Client: The target is a histidine triad (HIT) family protein from Bacillaceae: MNNSCIFCSVTKGDIPSNTIMENDWTKSFLDIRPINPGHTLVIPKMHVNSIHDLNEENYLRLMESVRQISSILHEKFTPRKVGIAIAGFDIEHLHIHVVPMYRYHDITSEKYLTGTILEADPNSLKEIEEFIKSE

The starting binder is a nanobody: QVQLQESGGGLVQAGGSLRLSCAASGNIDDLLFMGWYRQAPGKEREFVAAIHISGNTRYADSVKGRFTISRDNAKNTVYLQMNSLKPEDTAVYYCASIFRPYWGQGTQVTVSS

A model of the two together, with the target as the first chain:
């Protein structure tokens, strides 16, 4: 199969990531095109495309990781709300966006349509990763 | 779309103290997460301290216990209180936004032995 999956490569360690949390089933890492500081992707390590492709056990394990990331981001960034969304069409590996929000449209299409979402500087991502992990 | 202006640098004796300020303006999303970096002659720029608008902070090991970063959110101003200064702290100190990096022009700190 010639369908390369960048997120499968991330879970195997073939592509570097700014990993926030990892267990046997899931990996949570910073988005390289973040909406706000701490914008994290939570992904299953198994390759599935959609949330309804998960059985109950795998669904619950994924969503527990989302809950833990939401708690971490709330503590570190004190957002008005932690936004949770599944929306991307360009990578066919399930990924859940977990985003510190300060304005209602932080997780809607406004920032994408206005072009305010940019590829992150790698040093910025490293600093944010270390900030999240620090006491 | 962020403007950063450092001030408060100067010459100080070893063991002394100095307070740097960084006045910031521009896109609020870029002002949420601010920091200080420094560059000594012939060396690479290095991280010193960071502060998020939440008040949470991080410090380089070389400055922990001696430096304190703080911010006044009403004034959009970030501070670096530097105590127990050493000659190895001599550098140009830069204020920066961290999420999308913007840099100030730098302020010189010189610590005499």

Where do they meet?

Consultant: The site combines target helices carrying E75 to F77 and S124 to F131 with loops carrying P34 to P37, T78, Y102 and R103. All three binder CDRs reach it, as does framework residue F47. Numbering runs sequentially along each chain, without an antibody scheme. Every structure and outcome here is computed, not measured.

Client: The first step is F33L in CDR1, where the binder's F33 rests against target I128 and F131. Does it attach better afterwards?

Consultant: Yes, it is predicted to attach better. L33 keeps F131 and lets go of I128, while binder H52 gains a hydrogen bond to target Y102. A smaller hydrophobic side chain may let its neighbours settle. F33L is carried forward.

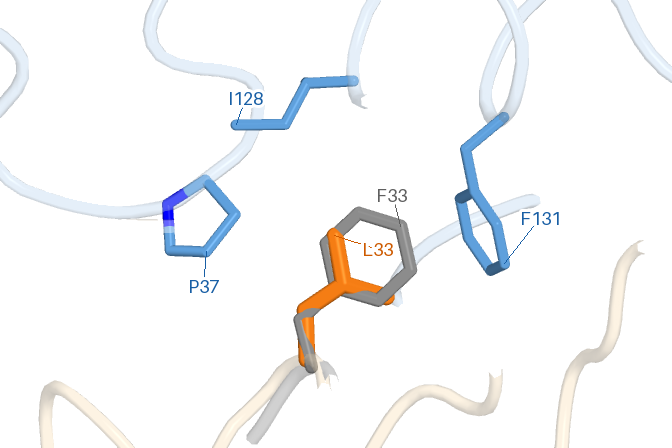
F33L beside target P37, I128 and F131, with the old side chain gray, the new one orange and target residues blue. Dashes in these pictures mark polar contacts in a single prediction; the text follows the consensus of the predictions, so the two can differ.

Client: In CDR2, H52 lies against target F77, Y102 and F131 and makes that hydrogen bond. Is H52Y an improvement on the best design so far?

Consultant: No, it is a large predicted setback, with no reliable bound arrangement. Histidine probably suits this aromatic pocket by being both compact and polar, whereas tyrosine may be too long.

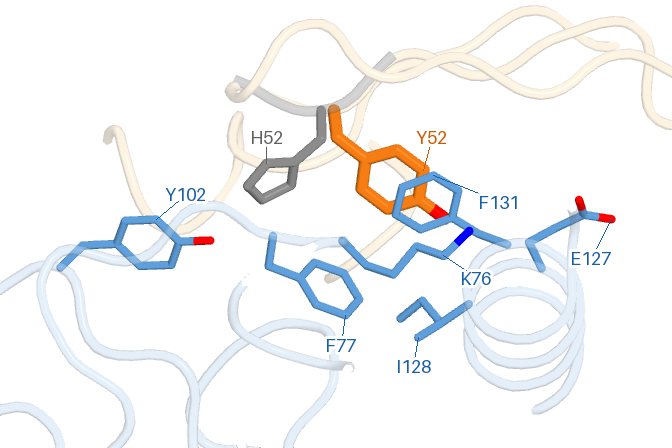
H52Y with target K76, F77, Y102, E127, I128 and F131.

Client: T57, also in CDR2, only grazes target F131 and S134. Is binding stronger or weaker with T57K?

Consultant: Neither; it is predicted to be about equal. Lysine grazes the same residues, so this position seems peripheral. T57 stays.

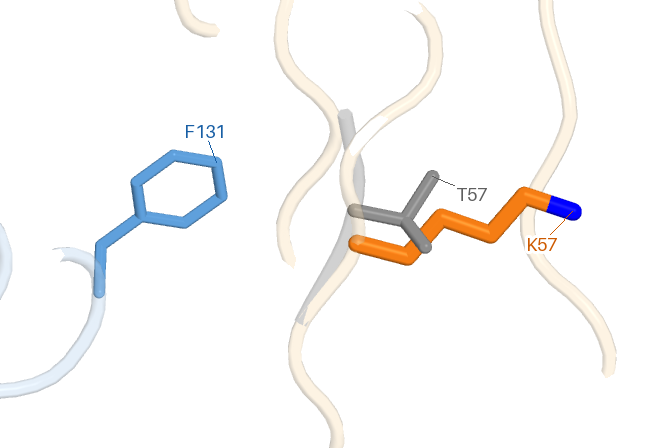
T57K near target F131.

Client: Take A50D+H52D in CDR2. A50 brushes target E127 and F131, and H52 occupies its aromatic pocket. Does this improve, impair or maintain binding?

Consultant: It likely impairs it severely, and the prediction settles on no convincing complex. Negative charges near aromatic rings and the target's acidic E127 are plausibly costly, though neither edit can be blamed individually.

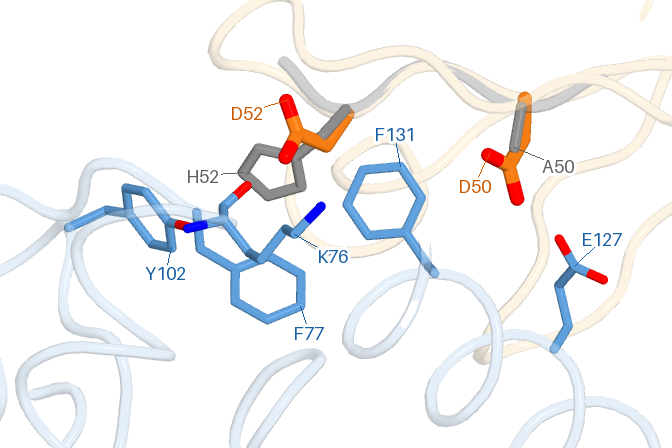
A50D+H52D laid onto the earlier design's pose, with target K76, F77, Y102, E127 and F131.

Client: D29 in CDR1 forms salt bridges with target R103 and K111, and S54 in CDR2 touches target T78. Which way, if any, does D29S+S54N move binding?

Consultant: Upward, by prediction. S29 trades the salt bridges for a hydrogen bond to target N36, and N54 hydrogen-bonds to T78 and the target's K76 backbone. Binder I28, L32 and A50 gain contact with target R103, N36 and F131 respectively, while binder N56 loses its bond to the target's E75 backbone. Well-placed neutral bonds may outweigh salt bridges here, but the credit belongs to the pair. Both are carried forward.

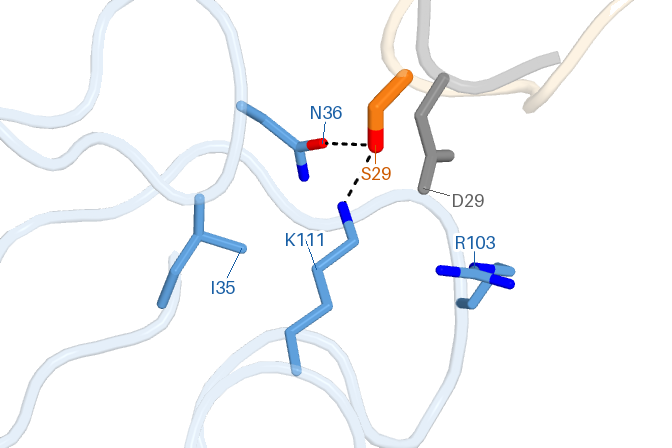
D29S with target I35, N36, R103 and K111.

Client: The binder's L33 leans on target F131. Does it attach better after L33I?

Consultant: No, it is predicted to attach far less well, with no dependable placement. Isoleucine branches next to the backbone, unlike leucine or phenylalanine, so shape probably matters here as well as hydrophobicity.

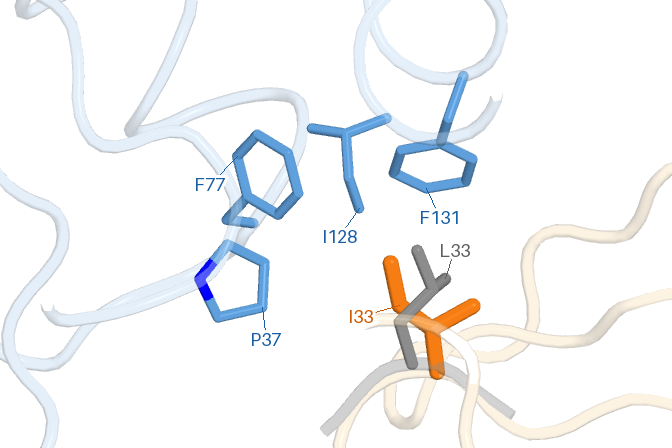
L33I with target P37, F77, I128 and F131.

Client: N27 in CDR1 has no lasting contact with the target. Is N27Q an improvement?

Consultant: No, the prediction falls sharply. Q27 just skims target R103, binder I28 moves from R103 to target Y102, and binder S29 and L32 both lose target N36. N27 may help shape CDR1, although its own contacts don't explain so large a drop.

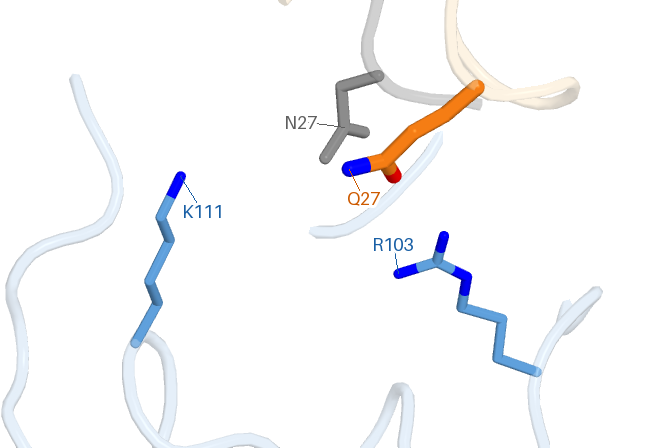
N27Q near target R103 and K111.

Client: Consider T57I+R100I. T57 grazes target F131 and S134, and R100 in CDR3 lightly touches target P34, L118, D121 and S124. Stronger or weaker?

Consultant: Weaker, in the prediction. I57 remains marginal, and I100 makes no persistent contact. Binder N54 gains packing on target T78 and binder N56 regains the target's E75 backbone, but CDR1 loses its contacts with target N36 and R103. That loss may explain the decline, which can't be assigned to either edit alone.

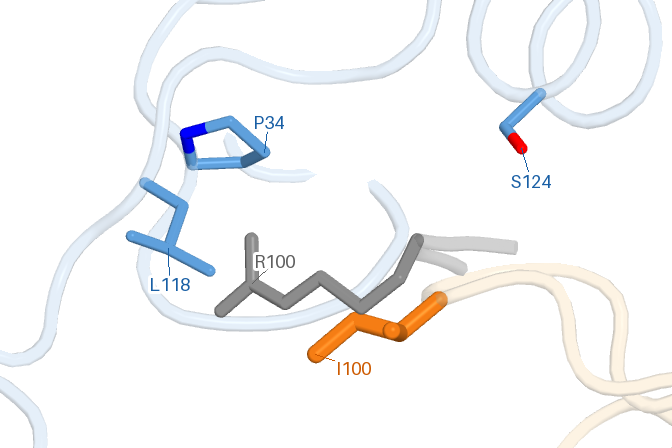
R100I with target P34, L118 and S124.

Client: F99 in CDR3 lies along the target loop of P34, I35, N36 and P37. What is your estimate for F99L?

Consultant: It likely improves binding, by a large margin. L99 gives up I35 but keeps the others. Binder S29 and R100 now hydrogen-bond to the target backbone at I35 and P34 respectively, and binder L33 reaches P37. The smaller side chain seems to let surrounding residues close in on this loop. F99L joins the best design so far.

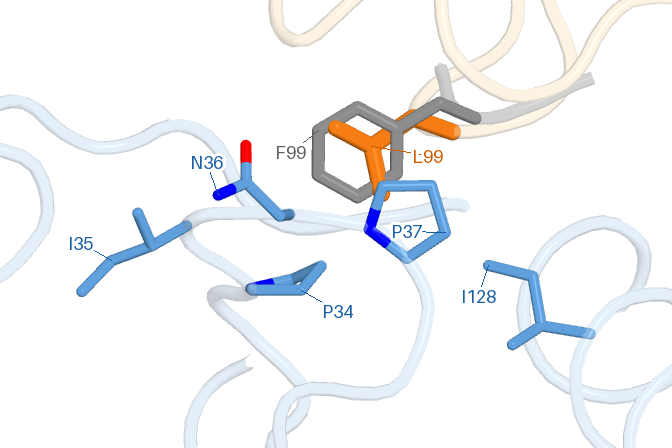
F99L with target P34, I35, N36, P37 and I128.

Client: I28 in CDR1 rests on target R103. In what direction does I28E move binding?

Consultant: Predicted binding stays put. E28 keeps that contact and adds a salt bridge to R103, whose benefit may be offset by the cost of stripping water from the charges. I28 stays.

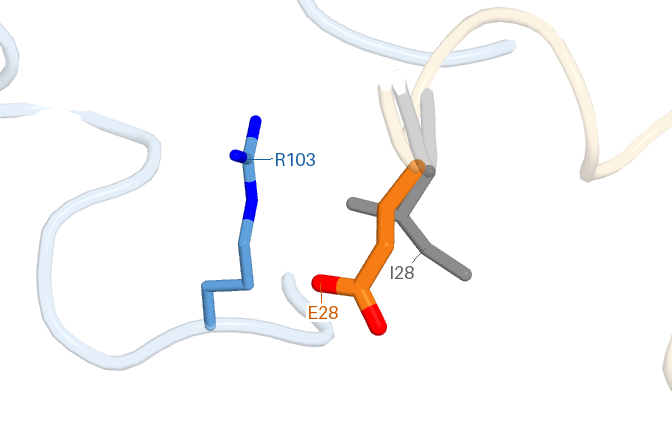
I28E beside target R103.

Client: A50 now touches target F131, while I98 in CDR3 touches target E127 and hydrogen-bonds through its backbone to target S124. Does A50L+I98F attach better?

Consultant: No, it is expected to attach less well. L50 contacts E127 and F131, and F98 lies against S124 and E127 without the hydrogen bond. Binder L33 gains target I128, but it and H52 lose F131, and binder R58 loses target S134. Together, the bulkier side chains probably crowd this helix.

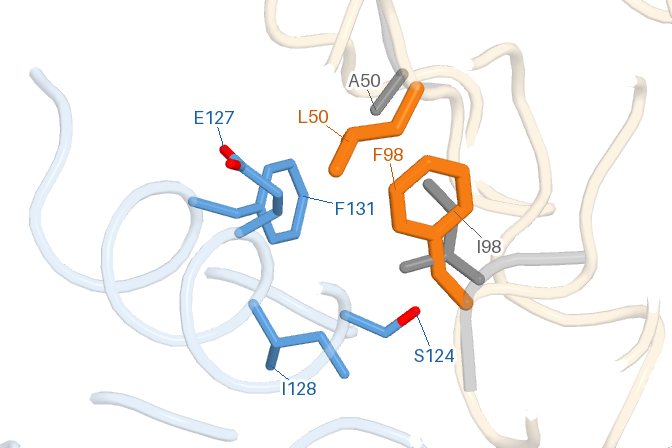
A50L+I98F with target S124, E127, I128 and F131.

Client: N27 makes no regular contact, while N54 hydrogen-bonds to target T78 and the target backbone at K76 and F77. Is N27H+N54D an improvement?

Consultant: No, it is a big step backward in the prediction, leaving no trustworthy complex. Aspartate would remove a hydrogen-bond donor and histidine might disturb CDR1, but this step can't separate the two.

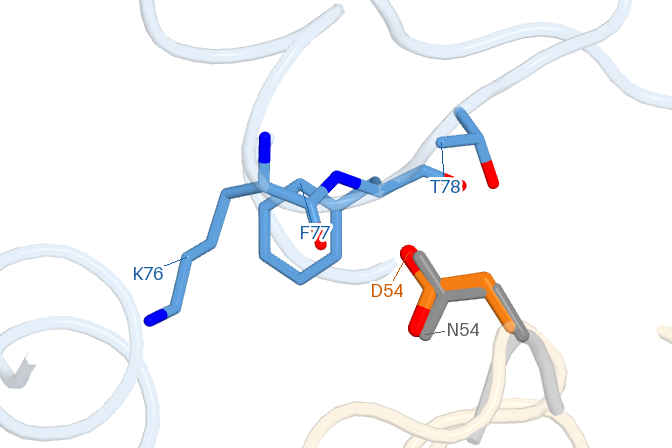
N54D laid onto the earlier design's pose, with target K76, F77 and T78.

Client: And N54F, replacing the same asparagine bonded to target K76, F77 and T78: stronger or weaker?

Consultant: Much weaker, as modelled. F54 settles against target T78 and Y102, but its ring cannot make those hydrogen bonds. The added packing appears to be poor compensation.

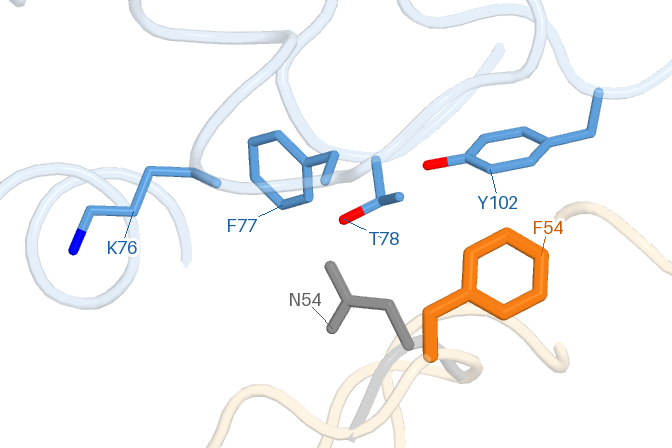
N54F with target K76, F77, T78 and Y102.

Client: Does N54D alone, at that same hydrogen-bonding position, improve, impair or maintain binding?

Consultant: It likely impairs it greatly, again without a credible bound arrangement, so the drop doesn't require N27H. Aspartate has nearly asparagine's shape, but it is charged and cannot donate to backbone carbonyls. This spot seems to want a neutral donor, which serine and asparagine both offer.

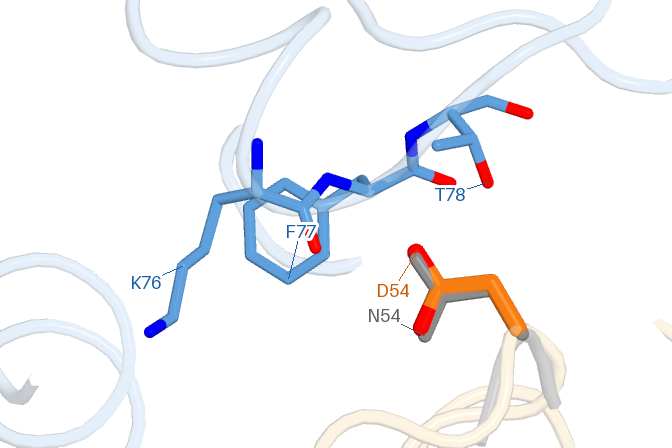
N54D alone, laid onto the earlier design's pose, with target K76, F77 and T78.

Client: I28 rests on target R103, and L99 on target P34, N36 and P37. Which way does I28L+L99F move binding?

Consultant: Downward, by prediction. L28 adds target Y102 and F99 regains target I35, but binder S29 and R100 lose their bonds to the I35 and P34 backbone, and binder L33 loses P37. These are the very contacts that F99L brings, so the returning ring is the likely cause, though I28L may contribute.

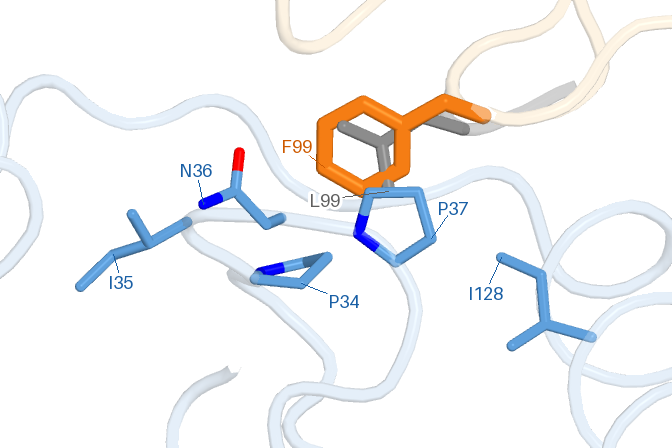
L99F with target P34, I35, N36, P37 and I128.

Client: Which design is best overall?

Consultant: The one with D29S+F33L+S54N+F99L, which has a confidently modelled interface and is predicted to bind far better than the start: QVQLQESGGGLVQAGGSLRLSCAASGNISDLLLMGWYRQAPGKEREFVAAIHINGNTRYADSVKGRFTISRDNAKNTVYLQMNSLKPEDTAVYYCASILRPYWGQGTQVTVSS

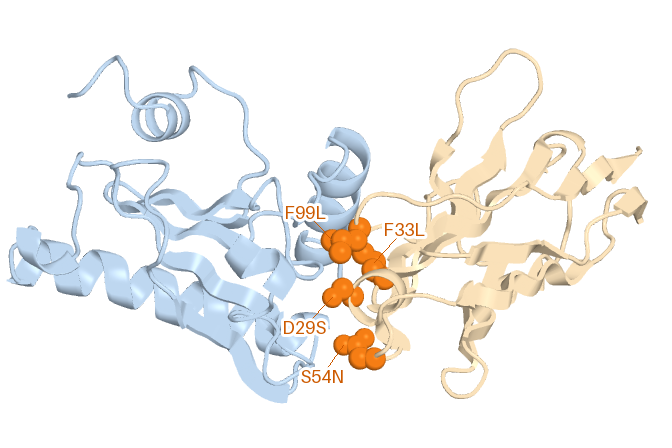
The final complex, with the target pale blue, the binder pale orange and side chains that differ from the start as orange spheres.

Client: So what does this target want from a binder?

Consultant: The predictions favor a close fit from modestly sized side chains. Leucine is preferred to phenylalanine at binder 99, against the target's P34 to P37 loop, and at binder 33, between target P37 and F131. Histidine suits binder 52, among target F77, Y102 and F131. Neutral hydrogen bonders are favored as a pair: serine at 29 for target I35 and N36, and asparagine at 54 for target K76 to T78.

In support, binder F47, A50, N56, R58 and I98 line the target's S124 to F131 helix, with R58 forming a salt bridge to E127, and binder R100 bonds to the target backbone at P34, L118 and D121. Binder positions 28 and 57 tolerate the charged replacements tried, with no predicted gain.

The predictions argue against isoleucine at binder 33, tyrosine at 52, and aspartate or phenylalanine at 54. They also disfavor paired aspartates at 50 and 52, added bulk at 50 and 98 together, and lengthening N27 to glutamine, even though N27 has no steady hold on the target.